The target is a bacterial 2-amino-4-hydroxy-6-hydroxymethyldihydropteridine pyrophosphokinase.

Target sequence: MVICYLGLGSNLGNRRRNIKLAVKKIDTLKATRIIEKSKMFDFPSVGGPAGQRNYLNAALKIQTRLSASNLLKKLKKLEDELGRVKSVRFGPRVIDLDILLYGDKSIKTKDLTIPHSRLFCRDFVIKPLKEVL

Starting minibinder: SDDHMEVFKYLLGIAKRKLGLVPKEEKILKKESVKEYIEEYIKEHGSSPKSKKLGKLAKKALKLAESNKDNNKEIIKILKKMLKIV

In silico complex, binder last:
């Protein structure tokens, strides 16, 4: 079992409902259990078209037997199932799911960077994560 | 506080390079400058228990990052502890 930390974000539709549904779906993943959930925090969008809604961001502490690679695959599938819209770069998103930390491991592949690249420089990642560490 | 977060972000930059998580073209911070910065921060803010704990963790993380040993797990553990404080 590995302790992992996930980032969740939404700035399209009912943002709170989107995050709550994602949390429920993550809890149903194979060999995965939610240990702790952060509050949801409201942040300005970054790098997108002007006039985008603020992001609602949260973090999860989970326990899993999934590898980092397999966990990533399942999270990307959940994003698609929950209505991720492929639009302009940095456009609005129904749900965005990221692996922030996977145990104490350092991982860098084409598709996966752990610790997550934004963990180190974005308040919308750090503030929710602090609540579940 | 914002000052504690600045120390944390500074150390994260060094840790990212040690962990191989940054592009090759990014500027490399000088290790002696980072050490002096952390020590000065501890002097200026070391009166609180939180600042003392953060300073001790920062010194330990810097020592591990300067080492030639494979200690990436230890560095990540310390960064998690620092995140709880800041």
């Amino acid at each position: 079992m590995v302790i992992c930390y996930l980032g969740l974000g939404s700035n399209l539709g009912n943002r709170r409902r989107n995050i709550k549904l994602a949390v429920k779906k993550i809890d149903t993943l194979k060999a995965t259990r939610i240990i702790e959930k952060s509050k949801m925090f409201d942040f300005p969008s970054v790098g997108g078209p002007a006039g985008q809604r603020n992001y609602l961001n949260a973090a999860l502490k989970i326990q899993t037997r999934l590898s980092a690679s397999n966990l990533l695959k399942k999270l990307k599938k959940l994003e698609d199932e929950l209505g991720r819209v492929k639009s302009v770069r940095f456009g609005p998103r129904v749900i965005d799911l990221d692996i922030l930390l996977y145990g104490d491991k350092s991982i860098k592949t084409k598709d996966l960077t752990i610790p997550h690249s934004r963990l180190f420089c974005r308040d919308f990642v750090i503030k929710p994560l602090k609540e579940v560490l | 506080s914002d000052d504690h977060m600045e120390v944390f972000k500074y150390l994260l930059g060094i840790a990212k390079r040690k962990l191989g998580l940054v592009p090759k073209e990014e500027k490399i911070l000088k290790k002696e400058s980072v050490k002096e910065y952390i020590e000065e921060y501890i002097k200026e803010h070391g009166s609180s228990p939180k600042s003392k704990k953060l300073g001790k963790l920062a010194k330990k993380a810097l020592k591990l990052a300067e080492s030639n040993k494979d200690n990436n797990k230890e560095i990540i553990k310390i960064l998690k502890k620092m995140l709880k404080i800041v």

Every structure and outcome below comes from computer prediction, and none has been checked by experiment.

## Round 1

The starting design is the parent, meaning the best binder so far, but it has no reliable placement on the target and hence no assignable contacts. What do the binder mutations Leu12→Ile in helix 1 and Ile76→Leu in helix 4 achieve?

Prediction: The pair is disfavored by the calculation. Both swaps keep hydrophobicity and change only branching, and the placement stays uncertain.

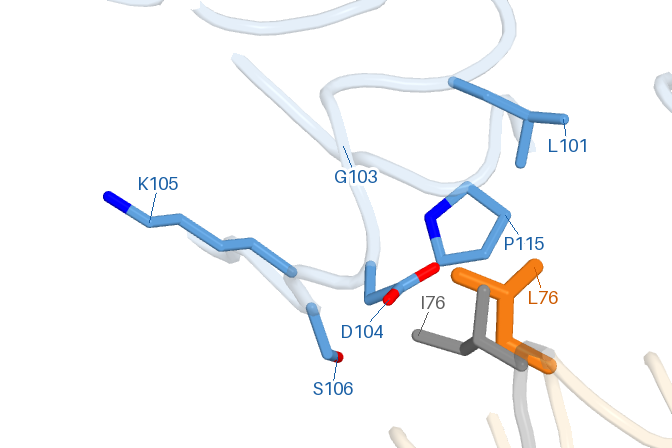
Ile76→Leu near target Leu101, Asp104 and Pro115, with the old side chain gray, the new one orange and target residues blue. Here and below, any dashes link polar atoms that lie close in one sampled model; the description keeps to bonds found in a majority of the models.

## Round 2

How does the parent respond to Ile76→Lys and Lys84→Glu, both in helix 4?

Prediction: The variant underperforms in silico. One mutation adds a charge and the other reverses one, but no dependable interface emerges to explain the loss.

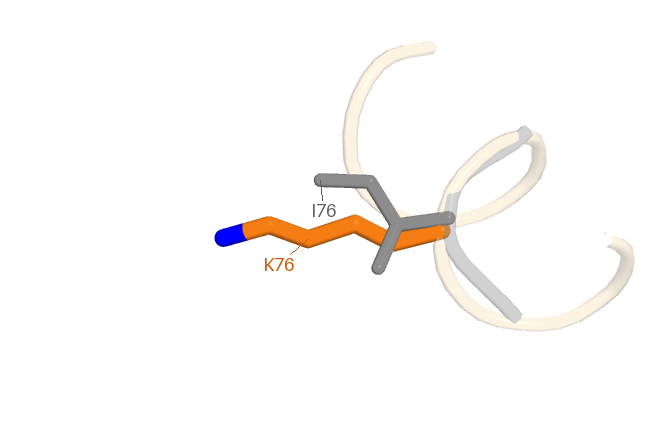
Ile76→Lys, with the old binder superposed on the new pose and no target residue nearby.

## Round 3

What follows from Leu19→Ala in helix 1 and Gly20→Lys in the adjoining loop?

Prediction: This is a poorer predicted binder, still without a settled position. Losing a hydrophobic side chain or a flexible glycine could be responsible.

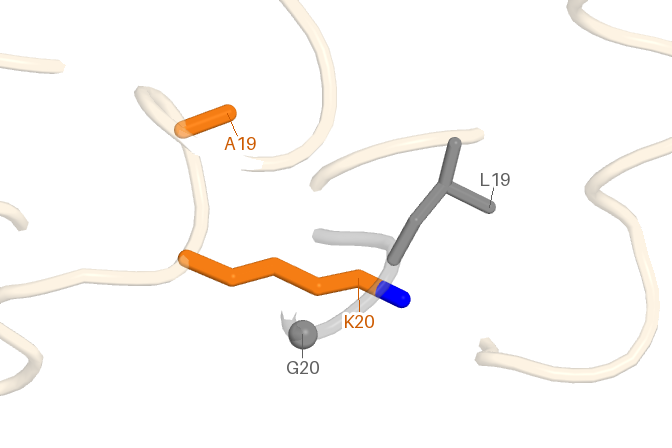
Leu19→Ala and Gly20→Lys, with the old binder superposed on the new pose and no target residue nearby.

## Round 4

Gly20→Asp and Ile76→Glu put acids in the loop and helix 4. How does the design fare?

Prediction: The combination is predicted to be harmful. Docking remains too uncertain to blame either acid.

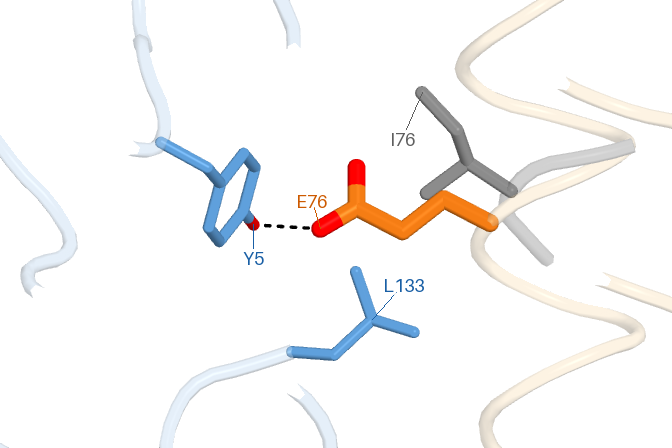
Ile76→Glu near target Tyr5 and Leu133, with the old binder superposed on the new pose.

## Round 5

What happens when helix 4 takes Ile76→Arg and Leu83→Ile?

Prediction: The calculation disfavors this variant and gives it no trustworthy contacts. Every replacement of Ile76 so far has lost, though always alongside another mutation.

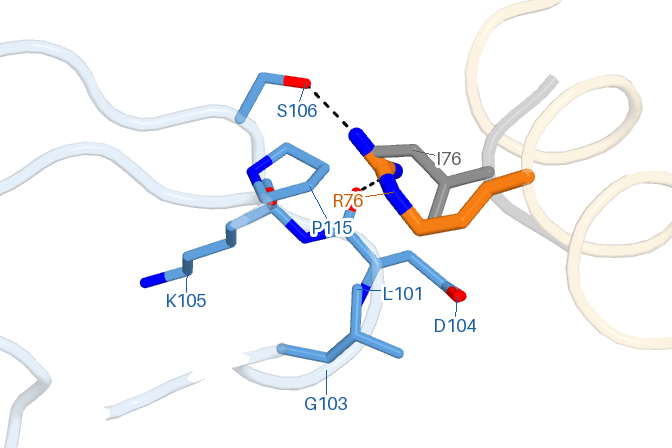
Ile76→Arg near target Leu101, Asp104 and Pro115.

## Round 6

Leu19→Asn and Gly20→Gln place neutral amides where helix 1 meets the loop. What is their effect?

Prediction: They underperform in silico, and the binder still finds no clear site. As in round 3, the loss may reflect what was removed.

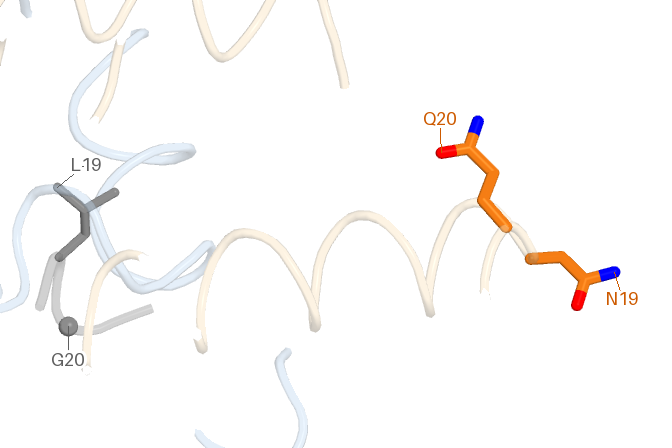
Leu19→Asn and Gly20→Gln, with the old binder superposed on the new pose and no target residue nearby.

## Round 7

Leu83→Glu and Lys84→Leu switch the order of hydrophobic and charged residues late in helix 4. How does that compare?

Prediction: The result is a poorer predicted binder, with no credible contacts to say why. The starting design remains the parent.

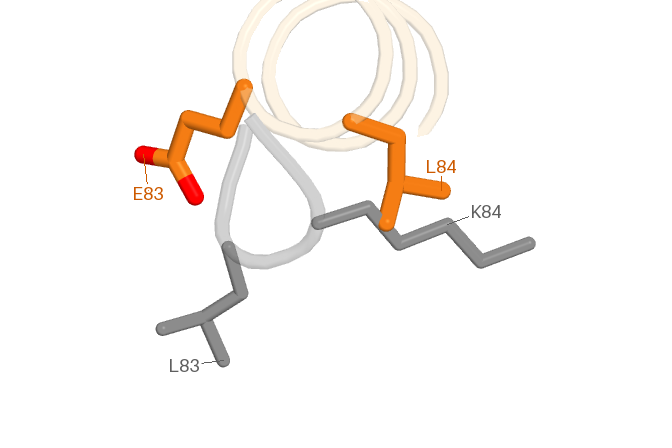
Leu83→Glu and Lys84→Leu, with the old binder superposed on the new pose and no target residue nearby.

## Round 8

Neither Lys16 in helix 1 nor Leu83 in helix 4 has a known partner. What do Lys16→Phe and Leu83→Ile do?

Prediction: The pair is favored by the calculation and becomes the parent, now with a well-defined placement. Phe16 rests against target Pro115, His116 and Phe120, and Ile83 against target Leu129, Lys130 and Leu133. An aromatic ring suits those cyclic side chains, so the two mutations plausibly anchor both helices. Neither earns sole credit, and Ile83 was not enough beside Arg76 in round 5.

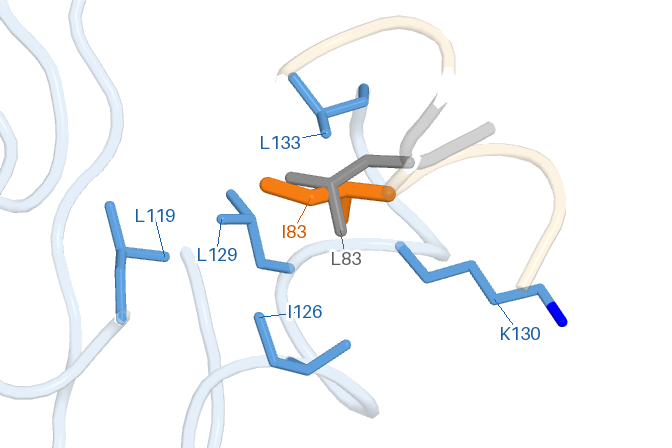
Leu83→Ile among target Leu119, Ile126, Leu129, Lys130 and Leu133.

## Round 9

Lys9 in helix 1 touches target Cys121, while Lys84 lies against target Leu133 and hydrogen-bonds to its backbone. What comes of Lys9→Arg and Lys84→Glu?

Prediction: Together they are predicted to be very harmful, and the defined placement disappears. Glutamate cannot donate lysine's hydrogen bond and may be repelled by the end of the target chain, although arginine's broader tip could also matter.

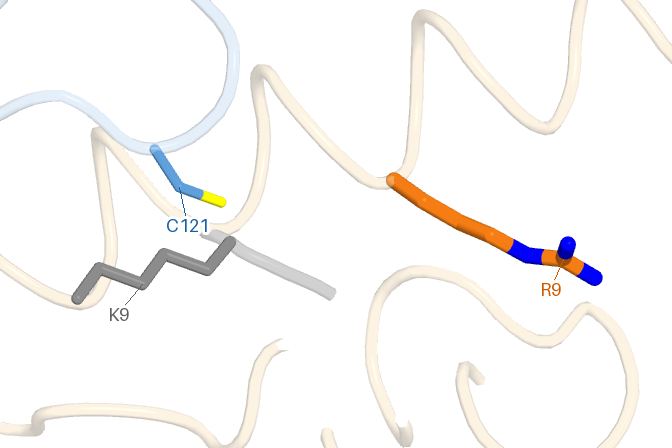
Lys9→Arg near target Cys121, with the variant superposed on the earlier design's pose.

## Round 10

Leu21 in the loop contacts target Lys108, Thr113 and Pro115, and Lys77 in helix 4 contacts target Asp104. How do Leu21→Ile and Lys77→Arg perform?

Prediction: They outperform the parent in silico, and both are kept. Arg77 adds a salt bridge to target Asp104, perhaps because its guanidinium pairs readily with a carboxylate. Ile21 retains target Thr113 and Pro115 but leaves Lys108, which now hydrogen-bonds to the backbone of binder Gly20. Either mutation could supply the gain.

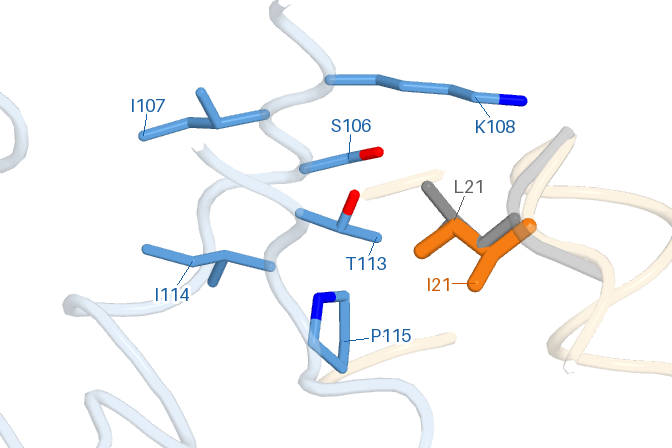
Leu21→Ile near target Lys108, Thr113 and Pro115.

## Round 11

Phe8 in helix 1 sits against target Ile126. What does adding a hydroxyl through Phe8→Tyr change?

Prediction: This single mutation is predicted to be helpful and is carried forward. Tyr8 keeps the contact and hydrogen-bonds to the backbone of target Leu119, which likely explains the gain. Binder Met5 also reaches target Ile126 as binder Ile83 leaves it, and binder Glu26 meets target Cys121.

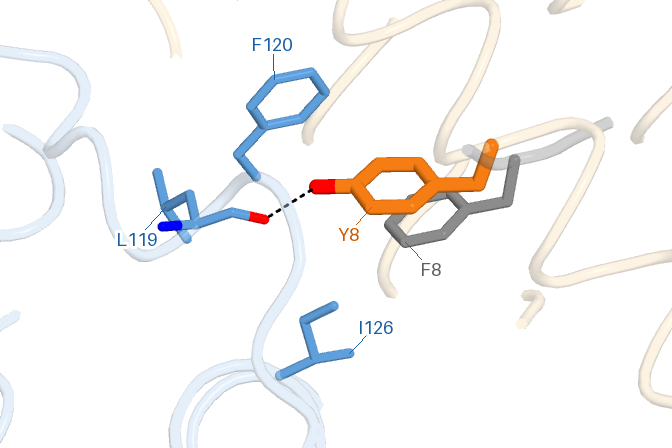
Phe8→Tyr beside target Leu119, Phe120 and Ile126.

## Round 12

In helix 4, Asn72 grazes target Ser106, and Ile76 nestles against target Asp104, Lys105, Ser106 and Pro115. What is the effect of Asn72→Tyr and Ile76→Tyr?

Prediction: The variant is a far poorer predicted binder and can no longer be placed reliably. The rings may crowd this target loop. Bulk alone cannot explain all the losses involving position 76, since leucine also lost, so isoleucine's particular shape may matter.

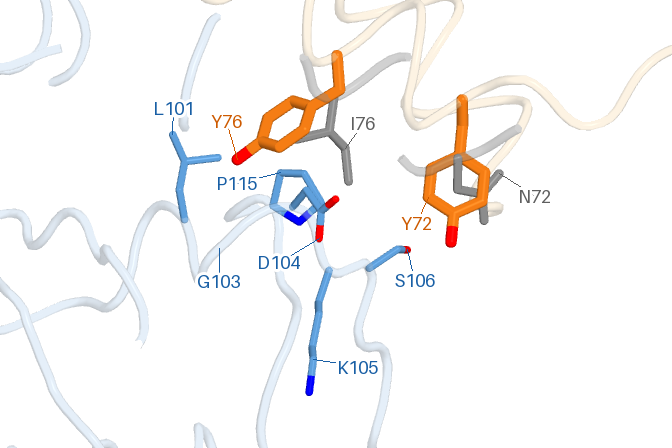
Asn72→Tyr and Ile76→Tyr near target Asp104, Lys105, Ser106 and Pro115.

## Round 13

Gly13 in helix 1 just brushes target Phe120, and Ile83 contacts target Leu129, Lys130 and Leu133. How do Gly13→Asn and the reversal Ile83→Leu fare?

Prediction: The calculation disfavors them. Asn13 has no lasting partner, while Leu83 keeps the old contacts and adds target Phe120. Binder Tyr8 also reaches that ring but loses its hydrogen bond and target Ile126, and binder Lys9 loses target Cys121. Either mutation may have nudged helix 1 out of position.

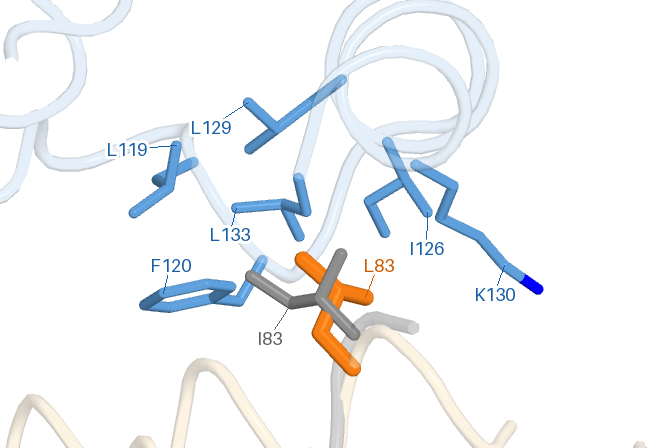
Ile83→Leu among target Phe120, Leu129, Lys130 and Leu133.

## Round 14

Tyr8 hydrogen-bonds to the backbone of target Leu119 and touches target Ile126, while Lys9 touches target Cys121. What do Tyr8→Arg and Lys9→Arg bring?

Prediction: The variant underperforms badly in silico. Neither arginine holds a steady contact, and the binder shifts. Its Ile14 and Ala15 now meet target Phe120 and its Leu11 meets target Pro115, while its Met5, Leu12 and Phe16 each lose a contact. A charge probably suits the hydrophobic site of Tyr8 poorly, but Arg9 was also part of the large loss in round 9.

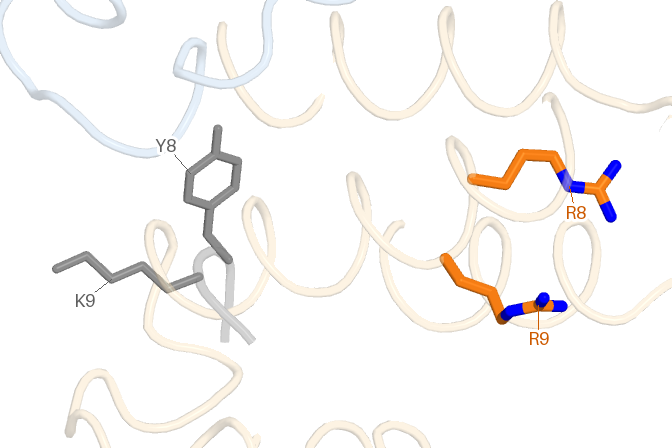
Tyr8→Arg and Lys9→Arg, with the old binder superposed on the new pose and no target residue nearby.

## Round 15

Leu12 leans on target Phe120. Lys80 in helix 4 touches target Leu101 and Leu133, hydrogen-bonds to the backbone of target Gly103 and forms a salt bridge with target Asp104. What follows from Leu12→Ala and Lys80→Met?

Prediction: This is a better predicted binder and the new parent. Met80 gives up both polar interactions but keeps the leucines and adds target Tyr5, a setting that likely suits an uncharged chain. Ala12 still touches target Phe120 and may let helix 1 settle closer. Consistent with that, binder Tyr8 gains target Phe120, binder Phe16 gains target Leu119, and binder Lys9 forms a salt bridge with target Asp123. The two contributions cannot be separated.

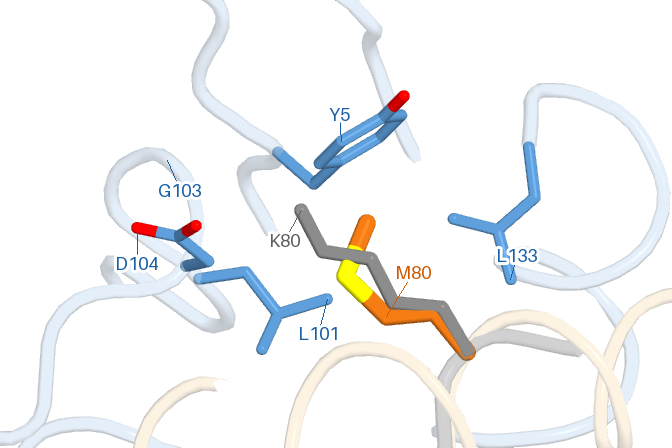
Lys80→Met near target Tyr5, Leu101, Gly103, Asp104 and Leu133.

## Round 16

Tyr8 touches target Phe120 and Ile126 and hydrogen-bonds to the backbone of target Leu119. Ile21 lies on target Thr113, Pro115 and Ser117. How does the calculation treat Tyr8→Val and Ile21→His?

Prediction: The pair is strongly disfavored. Val8 only skims target Phe120 and Ile126 and makes no hydrogen bond. His21 contacts target Lys108 and Thr113 and hydrogen-bonds to the backbone of target Pro115. Binder Glu25 gains a salt bridge with target Arg118, but binder Met80 loses target Tyr5. Given round 11, removing the tyrosine is the likelier cause, though His21 is not tested alone.

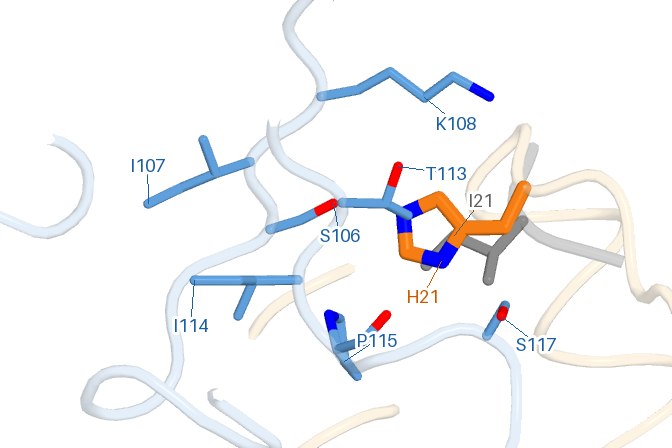
Ile21→His near target Lys108, Thr113, Pro115 and Ser117.

## Round 17

Leu11 in helix 1 has no persistent contact with the target. What does Leu11→Ala do?

Prediction: The mutation outperforms the parent in silico and is kept. Ala11 has no stable partner either, yet binder Asn72 now packs against target Ser106 and binder Ile83 against target Leu129. The contacts do not show why, though a smaller side chain may let the binder's helices adjust.

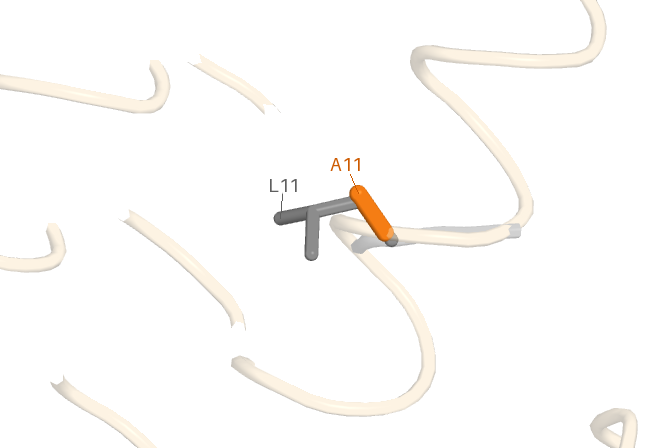
Leu11→Ala, with no target residue nearby.

## Round 18

Lys9 touches target Cys121 and Ile126 and forms a salt bridge with target Asp123, while Asn72 rests on target Ser106. What results from Lys9→Tyr and Asn72→His?

Prediction: The pair is predicted to be harmful and is dropped. Tyr9 contacts target Phe120 and Cys121 but loses Ile126 and the salt bridge, and His72 scarcely reaches target Ser106. Binder Tyr8 also loses target Phe120. The missing charge may contribute, but arginine variants lost too, so position 9 may need lysine's slender shape as well.

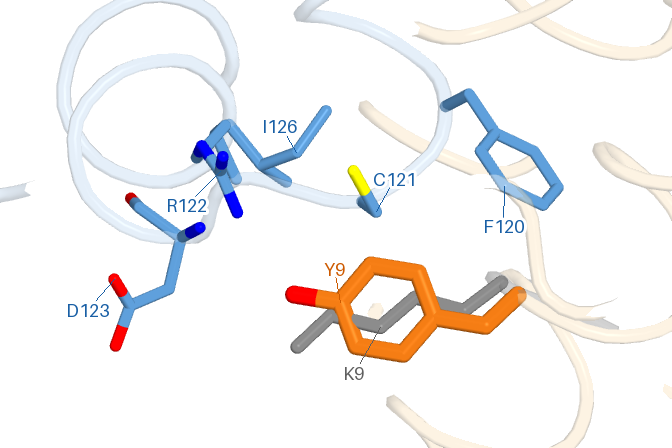
Lys9→Tyr near target Phe120, Cys121, Asp123 and Ile126.

## What the target wants

The best design comes from round 17 and carries Phe8→Tyr, Leu11→Ala, Leu12→Ala, Lys16→Phe, Leu21→Ile, Lys77→Arg, Lys80→Met and Leu83→Ile. It is a far better predicted binder than the start, with a confidently modelled interface.

Final sequence: SDDHMEVYKYAAGIAFRKLGIVPKEEKILKKESVKEYIEEYIKEHGSSPKSKKLGKLAKKALKLAESNKDNNKEIIRILMKMIKIV

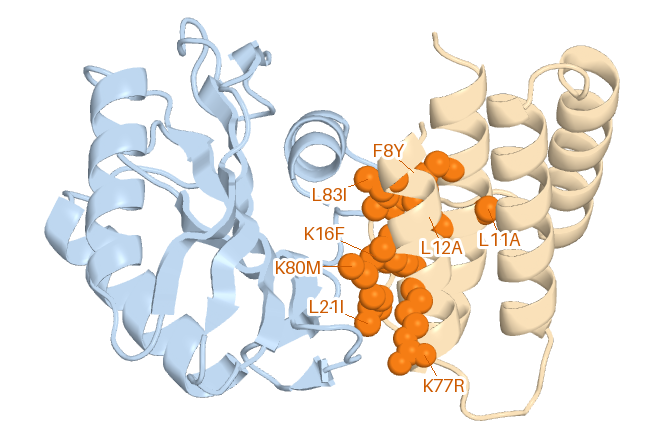
The final complex, with the target pale blue, the binder pale orange and side chains that differ from the start as orange spheres.

Along helix 1, the predictions favor covering target Pro115, Leu119, Phe120 and Ile126 with aromatic Tyr8 and Phe16, with the tyrosine hydroxyl reaching the target backbone. They favor small residues at binder positions 11 to 13, and Lys9 opposite target Asp123. In the loop, binder Gly20 offers its backbone to target Lys108, and hydrophobic Ile21 covers target Thr113 and Pro115.

Along helix 4, they favor Ile76 against target residues 104 to 106, Arg77 paired with target Asp104, and nonpolar Met80 and Ile83 on either side of target Leu133, with Lys84 alongside.

The predictions disfavor variants that replace binder Tyr8, Lys9, Gly20 or Ile76, put a ring at position 72, or put an acid at 83 or 84. Only Tyr8 and Ala11 are supported by single mutations, so the other preferences are inferred from pairs.